The target is a helix-turn-helix transcriptional regulator from Treponema, and the sequence shown may be one domain of it.

Target sequence: MNLNELKDIYTSNLKTLRSQKGLSQNQVSEKANITEKIYIDIETGRKWGSFETLINISNALEIEPYELLLPQDQNVNYDSKRTKQLIKHLRSNFCAVVDTMEMFLEDK

Starting binder, a minibinder of 68 residues: MSPEERVRASIAAIRGMDDDELNSAEKIVGSQEFLAQLIPDPKASREARAALRRGRRAIEERRRELAQ

Co-folded model of the target and the binder:
Amino acid sequence: MNLNELKDIYTSNLKTLRSQKGLSQNQVSEKANITEKIYIDIETGRKWGSFETLINISNALEIEPYELLLPQDQNVNYDSKRTKQLIKHLRSNFCAVVDTMEMFLEDK
Amino acid sequence: MSPEERVRASIAAIRGMDDDELNSAEKIVGSQEFLAQLIPDPKASREARAALRRGRRAIEERRRELAQ
């Protein structure tokens, strides 16, 4: 998988998840504690942002960070039991890492 | 469940996959490898990437089994 494919996944997920939550770009940026300009640059693929920004955006959208980088449905069979099992264990691994990083950032 | 147990559970799921499931798994693993690279802590990044590499190797092995 190349960086262009990853950026398309990320920007498409941002747009889709934000729209599903009924949030404007400004509302997400306020919840994520970044400027609307920075958020728009990220959602349009002009910037990646930091890992901290990705975490903050996921919190603003009330989703897990790994969901921002899950491939679109047309490219993945999410109905498969084995695919769901893979995601379940992947989610558990990343949740532990994210929780540790959030604790460290809060101490600062 | 320990991190090692979670990786082994992921590998077990991969070992039962058909070609369509493997194509999906490869895309999921690939996107998550990128997320793991973004982790600022070098040890956590290496551990996450190492776990995902084990999943990728399982995908490759299963593809070879199905190709026989």

Nothing here was measured at the bench: the structures and the binding outcomes are all computational predictions.

The first round makes two swaps in helix 2 of the binder, E21R/L38I. With E21R/L38I, the binder appears, by prediction, to bind the target less tightly, so the starting design stays the running best. In that design Glu21 hydrogen-bonds to the target's Ser80, and it packs against Ser80 and Arg82 while forming a salt bridge with Arg82. Leu38 rests on the target's Phe51. The model gives no trustworthy placement for either new side chain. A likely reason for the drop is charge: an arginine at 21 would face the target's Arg82, positive against positive. The part played by Ile38 can't be separated from that.

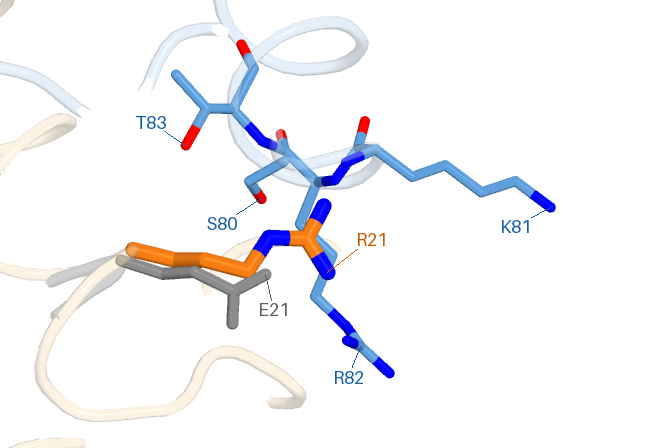
Close-up of E21R laid onto the earlier design's pose, with the old side chain in gray, the new one in orange, and the target's Ser80, Lys81, Arg82 and Thr83 in blue. Here and below, any dashes link polar atoms that lie close in one sampled model; only those that persist from model to model count as bonds in the text.

The next round returns to the starting design and swaps two other helix 2 residues, K27E/A36R. Our calculations indicate that K27E/A36R disfavors complex formation with the target, and the running best is unchanged. Lys27 packs on the target's Pro71, Asn75 and Val76, and its side chain hydrogen-bonds to the backbone of Asn75. Ala36 is a small residue against the target's Phe94. Neither replacement can be placed with confidence. Perhaps the long, charged arginine is a poor neighbor for the ring of Phe94, where a small methyl group sat before, but the pair was tried together and the blame can't be divided.

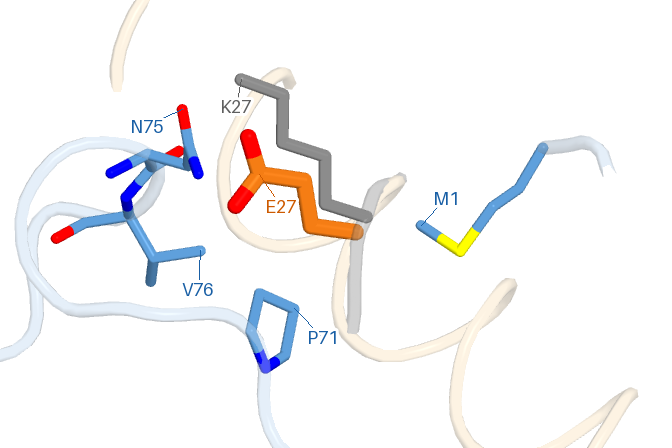
Close-up of K27E laid onto the earlier design's pose, with the target's Met1, Pro71, Asn75 and Val76.

This round pairs a helix 1 swap with a helix 2 swap, R6E/S24A. Applied to the running best, R6E/S24A is predicted to favor binding by a large margin, and both swaps are carried forward. Arg6 had packed on the target's Ser92 and Asn93; Glu6 keeps Ser92 and adds a hydrogen bond to His89. Ser24 had touched Val76 and hydrogen-bonded to the backbone of Asn77; Ala24 gives that up and packs on Tyr78 instead. The binder's Lys27 and Ile28 also reach Tyr78 now, and the backbone of Pro3 hydrogen-bonds to Asn93. One plausible reading is that a small, nonpolar residue at 24 suits the tyrosine's ring. How much of the gain belongs to each swap remains open.

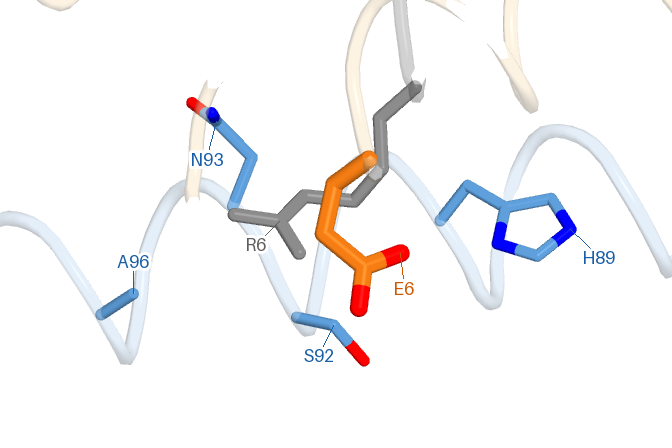
Close-up of R6E, with the target's His89, Ser92, Asn93 and Ala96.

Next come G16T, at the end of helix 1, and I28W, in helix 2. The predicted affinity of the G16T/I28W variant, set against the running best, comes out far behind, and neither swap is kept. Gly16 offers a backbone hydrogen bond to the target's Arg82, while Ile28 packs among Tyr66, Tyr78 and Ile87. The model can't settle where the threonine or the tryptophan would go. Size is the simplest suspect, since tryptophan is much bulkier than the isoleucine that already fills this spot, though the threonine at 16 may be just as much at fault.

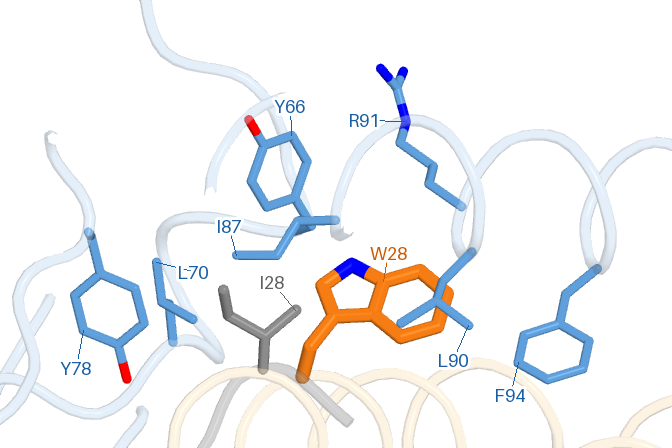
Close-up of I28W, with the target's Tyr66, Leu70, Tyr78, Ile87, Leu90, Arg91 and Phe94.

The following round shortens the acid in helix 1 and changes a loop residue, E6D/P40G. Following E6D/P40G, this binder is predicted to bind the target more weakly, so Glu6 and Pro40 stay. On paper Asp6 does well: it hydrogen-bonds to the target's His89 and Ser92 and to the backbone of Asn93, where Glu6 bonded only to His89. Gly40, by contrast, has no lasting contact, whereas Pro40 had packed on Phe51, and the binder's Leu35 also lets go of Phe51. Lost nonpolar contact at that phenylalanine may outweigh the extra hydrogen bonds, though the pairing leaves this unproven.

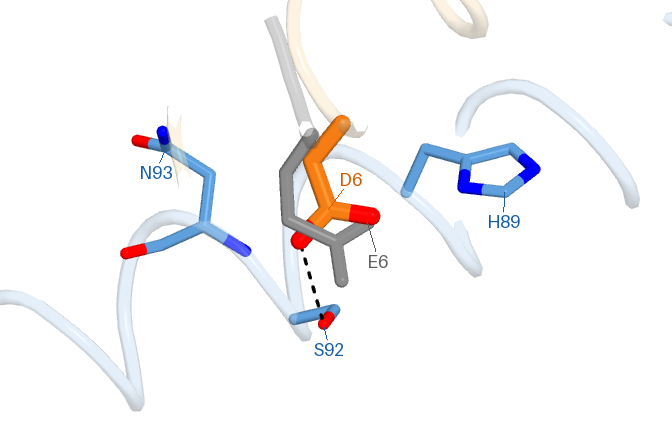
Close-up of E6D, with the target's His89, Ser92 and Asn93.

Two valines come in next, A13V in helix 1 and S31V in helix 2. With A13V/S31V, the binder appears, in the model, to bind the target less tightly, and the running best holds. Ala13 makes only faint contact with the target's Arg82, Gln85 and Leu86; Val13 packs more firmly on the first two. Ser31 hydrogen-bonds to the backbone of Tyr66 and packs on Tyr66, Leu69 and Leu70, while Val31 keeps only Leu69. Valine's side chain can't form hydrogen bonds, so the lost bond to Tyr66 is a reasonable candidate for the cost. Glu6 also trades its bond to His89 for one to Ser92.

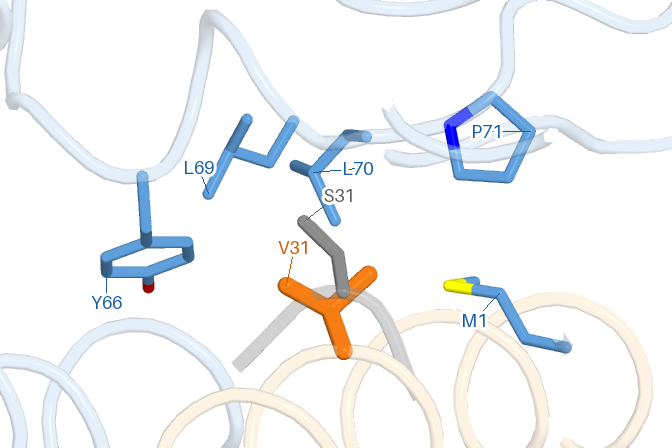
Close-up of S31V, with the target's Met1, Tyr66, Leu69, Leu70 and Pro71.

A single swap follows in helix 2, A24K. Our calculations indicate that A24K strongly disfavors complex formation with the target, and Ala24 is retained. The alanine packs on the target's Tyr78; the lysine has no position the model will commit to. Because nothing else changes, the penalty belongs to this residue alone. It probably reflects size and charge, a long, positively charged chain standing where a small methyl group had met an aromatic ring.

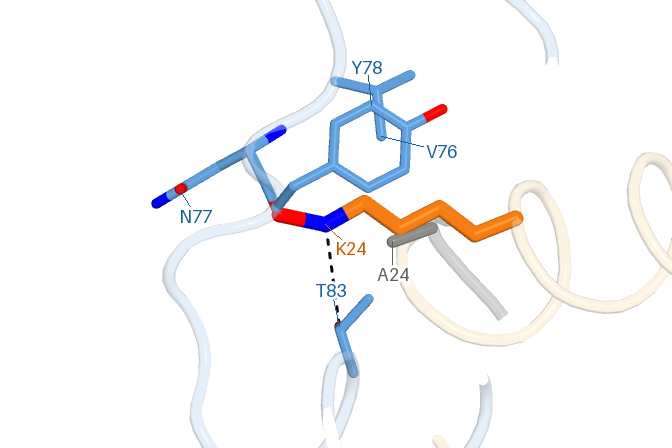
Close-up of A24K, with the target's Val76, Asn77, Tyr78 and Thr83.

Position 21 comes up again, this time on its own, as E21T. Applied to the running best, E21T is predicted to disfavor binding by a wide margin, so the glutamate remains. Glu21 still hydrogen-bonds to the target's Ser80, packs on Ser80 and Arg82, and forms its salt bridge with Arg82. The model can't fix a place for Thr21. Threonine is polar but shorter and uncharged, so it can't form a salt bridge with Arg82, and that loss is the likeliest reason for the result.

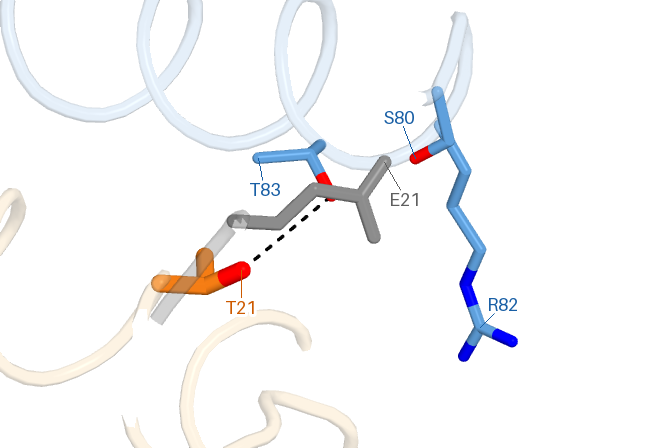
Close-up of E21T, with the target's Ser80, Arg82 and Thr83.

The next pair is I14V in helix 1 and D41V in the loop after helix 2. The predicted affinity of the I14V/D41V variant, set against the running best, comes out far behind, and both swaps are dropped. Ile14 packs on the target's Leu86, and the shorter Val14 only grazes it. At 41, both the aspartate and the valine pack on Met101. Elsewhere the binder loses Pro3's backbone hydrogen bond to Asn93 and Lys27's contact with Tyr78. The thinner contact with Leu86 may contribute, but these modest changes don't account for so large a predicted loss.

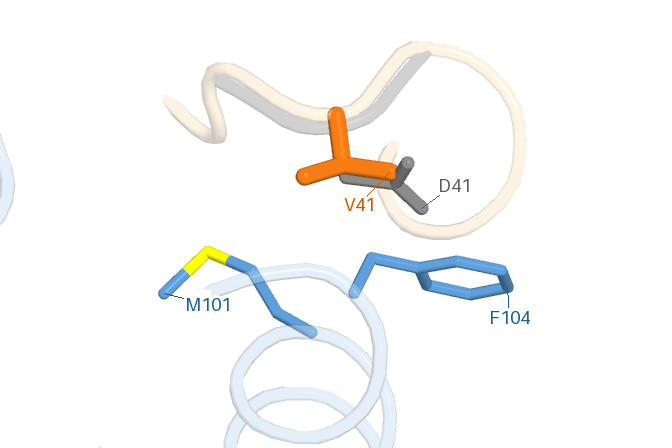
Close-up of D41V, with the target's Met101 and Phe104.

Now the round swaps a loop residue and a helix 3 residue, M17E/A44V. Following M17E/A44V, this binder is predicted to bind the target much more weakly, and the running best stands. Met17 packs on the target's Arg82 and Leu86, and Ala44 lies close to Val97 and Met101 with little real contact. Neither new side chain gets a dependable placement. A charged glutamate is probably a worse partner than methionine for the nonpolar Leu86, though Val44 could share the blame.

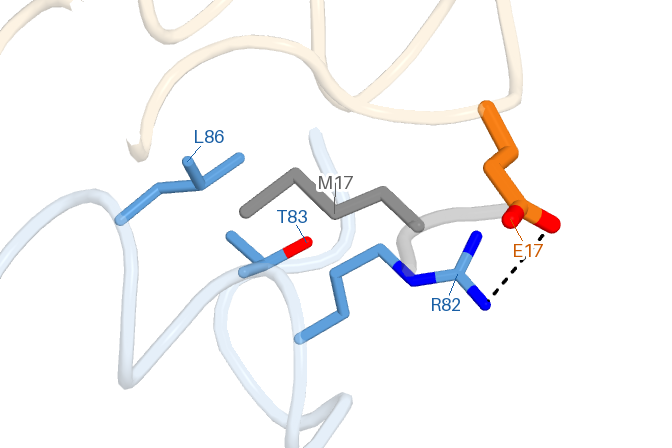
Close-up of M17E, with the target's Arg82, Thr83 and Leu86.

A lone swap in helix 2 follows, Q37I. With Q37I, the binder appears, by prediction, to bind the target more tightly, and Ile37 joins the running best. The contacts don't say why. Gln37 has no lasting contact with the target, and neither does Ile37. Any benefit must come indirectly, perhaps through the binder itself, but nothing in the model's contacts confirms that.

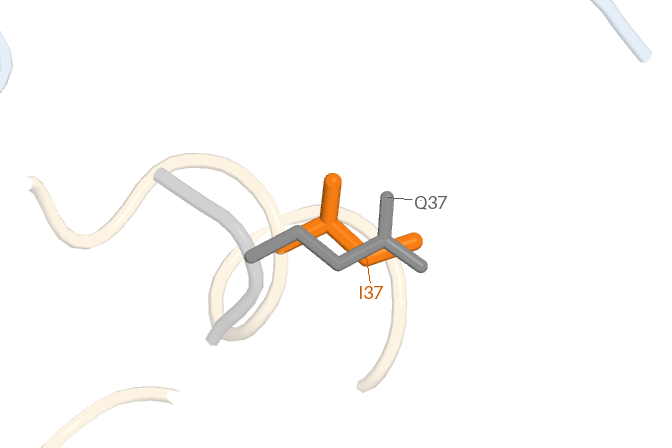
Close-up of Q37I, where no target residue is near enough to be drawn.

The next round joins E6V in helix 1 to L52A in helix 3. Our calculations indicate that E6V/L52A strongly disfavors complex formation with the target, so Glu6 and Leu52 are kept. Glu6 hydrogen-bonds to the target's His89 and packs on Ser92; Val6 merely packs on His89. Leu52 has a light touch on Leu90, and Ala52 has no stable contact. The whole binder also shifts in its modeled pose, and Ser31 loses its hydrogen bond to the backbone of Tyr66. Valine can't replace the glutamate's hydrogen bond, which may be part of the cost, but the shift and the second swap blur the picture.

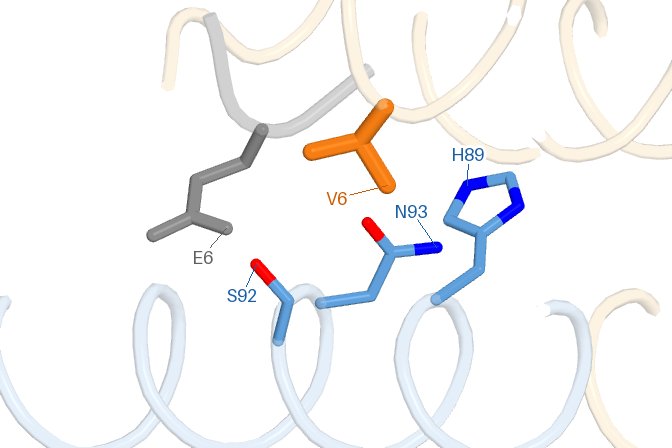
Close-up of E6V, with the target's His89, Ser92 and Asn93.

Helix 1 is changed once more, at a single position, with A9E. Applied to the running best, A9E is predicted to disfavor binding by a large margin, and Ala9 stays. Both the alanine and the glutamate pack on the target's His89, so the local contact survives. The losses are elsewhere: Ile14 leaves Leu86, Ala24 leaves Tyr78 and Lys27 leaves Val76, while Lys27 and Phe34 pick up some new contacts. The larger, charged side chain may be hard to accommodate here without disturbing its neighbors.

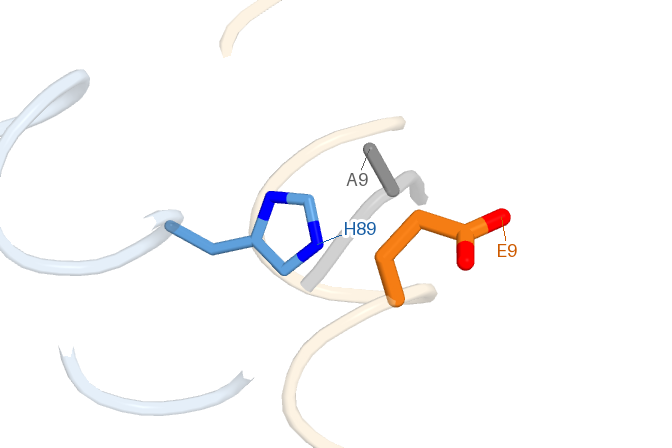
Close-up of A9E, with the target's His89.

Attention moves to an aromatic residue in helix 2, with F34W. The predicted affinity of the F34W variant, set against the running best, comes out far behind, and the phenylalanine is kept. Phe34 packs on the target's Met1, Leu6 and Leu69. Trp34 hydrogen-bonds to the backbone of Met1 and packs on Leu3 and Leu6, but it loses Leu69. The modeled pose shifts too, and at the far end Glu6 gives up both its hydrogen bond to His89 and its contact with Ser92. The likely trouble is bulk: tryptophan is nonpolar enough for this site but larger than the ring it replaces.

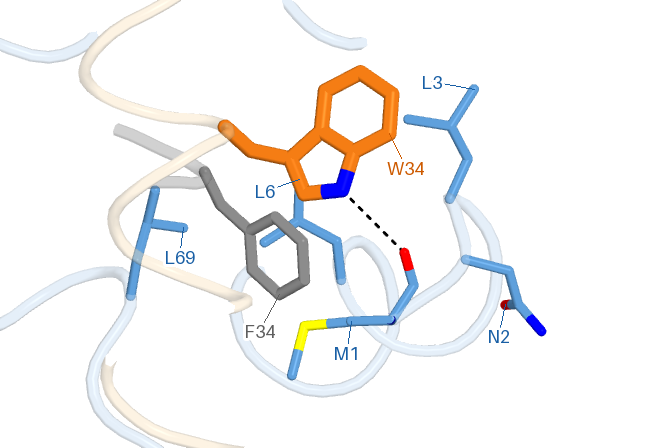
Close-up of F34W, with the target's Met1, Asn2, Leu3, Leu6 and Leu69.

Position 21 now receives an aromatic residue, E21F. Following E21F, this binder is predicted to bind the target much more weakly, and Glu21 remains. The glutamate hydrogen-bonds to the target's Ser80 and packs on Ser80 and Arg82. The model offers no reliable position for the phenylalanine. A nonpolar ring can replace neither the hydrogen bond to Ser80 nor the negative charge beside Arg82, which plausibly explains the drop.

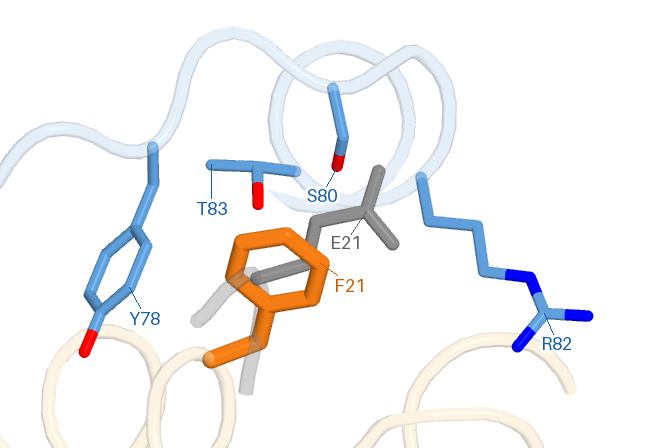
Close-up of E21F, with the target's Tyr78, Ser80, Arg82 and Thr83.

Position 34 gets a second look, with F34Y. With F34Y, the binder appears, in the model, to bind the target about as tightly as before, and the running best keeps its phenylalanine. Tyr34 still packs on the target's Leu6 and Leu69, though it gives up Met1. Tyrosine is close to phenylalanine in size and shares its aromatic ring, so it's no surprise that most of the contact persists.

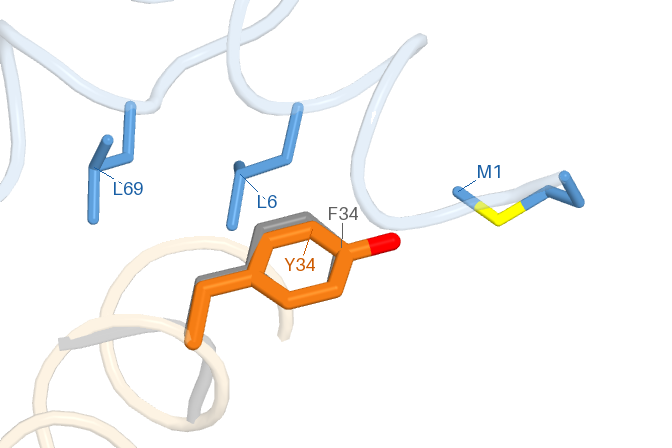
Close-up of F34Y, with the target's Met1, Leu6 and Leu69.

The next swap puts an aromatic residue at another helix 2 position, Q32F. Our calculations indicate that Q32F favors complex formation with the target, and Phe32 is carried forward. Gln32 packs only on the target's Tyr66. Phe32 keeps that contact and adds Leu90, Arg91 and Phe94. Nearby, the binder's Met17 and Glu21 now reach Thr83 and Lys27 reaches Pro71, while Ile28 leaves Tyr66 and Phe34 leaves Met1. The probable gain is nonpolar, aromatic surface set against a largely nonpolar group of target residues.

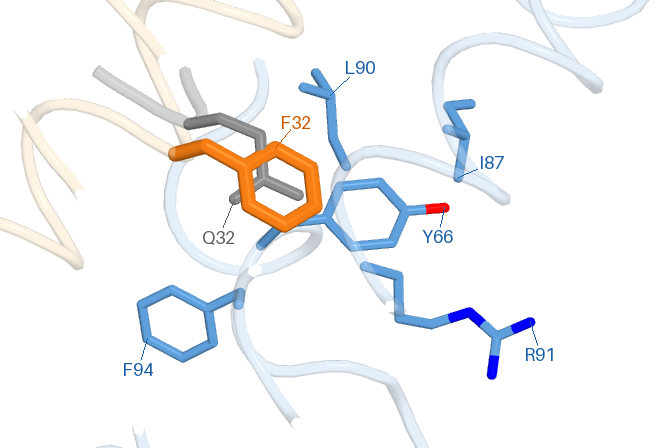
Close-up of Q32F, with the target's Tyr66, Ile87, Leu90, Arg91 and Phe94.

Two leucines are tried next, A13L in helix 1 and K27L in helix 2. Applied to the running best, A13L/K27L is predicted to be binding-neutral, and the running best is left as it was. Leu13 packs on the target's Arg82, Gln85 and Leu86, which Ala13 barely reached. Leu27 touches the same Pro71, Val76 and Tyr78 as Lys27 did. Glu21, however, loses its packing on Ser80 and Thr83. Since leucine and the carbon chain of lysine can both cover nonpolar surface, the matching contacts at 27 make sense, but a small gain at one position could be hiding a small loss at the other.

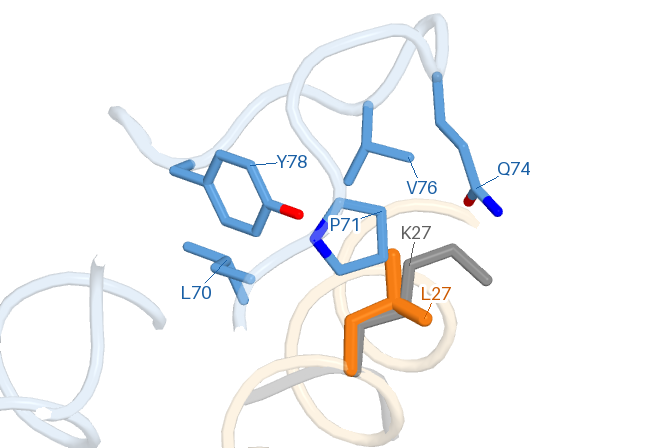
Close-up of K27L, with the target's Leu70, Pro71, Gln74, Val76 and Tyr78.

This round trims a loop residue, I39V. The predicted affinity of the I39V variant, set against the running best, comes out even, and Ile39 stays in place. The isoleucine packs on the target's Phe51 and Phe94; the valine holds both and adds Val98. The two side chains are alike in character and differ little in size, which fits the unchanged prediction.

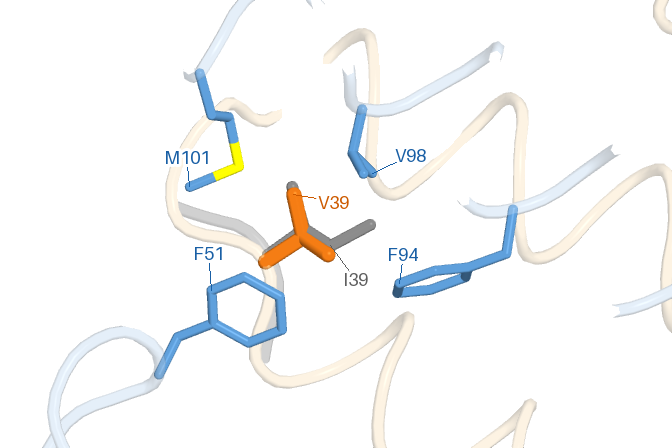
Close-up of I39V, with the target's Phe51, Phe94, Val98 and Met101.

No further swaps are tried, so the running best becomes the final design. It differs from the start by R6E, S24A, Q32F and Q37I, and it is predicted to bind far better than the starting binder.

Final design: MSPEEEVRASIAAIRGMDDDELNAAEKIVGSFEFLAILIPDPKASREARAALRRGRRAIEERRRELAQ

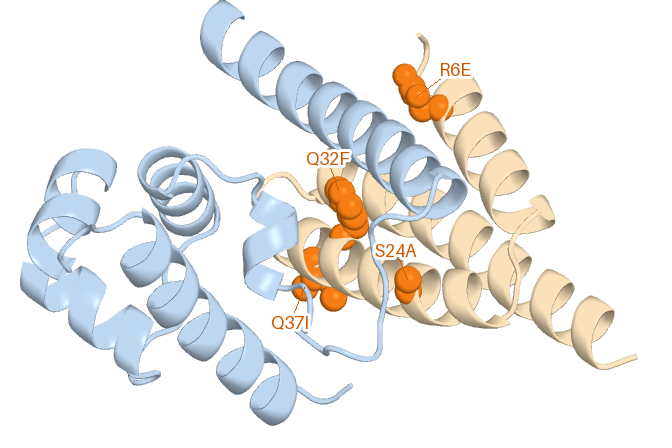
The whole final complex, with the target in pale blue, the binder in pale orange, and the side chains that differ from the start shown as orange spheres.

What the predictions favor for this target is a mostly nonpolar helix 2 with a few well-placed polar contacts around it. The clearest requirement is at position 21, beside the target's Ser80 and Arg82. It wants a glutamate: threonine and phenylalanine each fall far behind when tried alone, and arginine also loses, though in company.

Position 32 favors a phenylalanine, which spreads over Tyr66, Leu90, Arg91 and Phe94. Position 34 wants an aromatic ring of moderate size against Leu6 and Leu69; phenylalanine and tyrosine are predicted to do equally well, while tryptophan is best avoided. Position 24, facing Tyr78, should stay small, with alanine far ahead of lysine; its edge over serine is less certain, since that swap came together with R6E. Position 9, against His89, also favors alanine over glutamate. At 39, isoleucine and valine look interchangeable against Phe51 and Phe94.

Other lessons are softer because the swaps came in pairs. Glutamate at 6, near His89 and Ser92, belongs to the better variant each time, but its own share is never isolated. Keeping Ile28, Ser31 and Met17 is the safer course, as is keeping Pro40 against Phe51. Lysine or leucine seems acceptable at 27, whereas glutamate there appeared only in a losing pair. Isoleucine at 37 is predicted to help without touching the target, a reminder that contacts alone don't explain every result.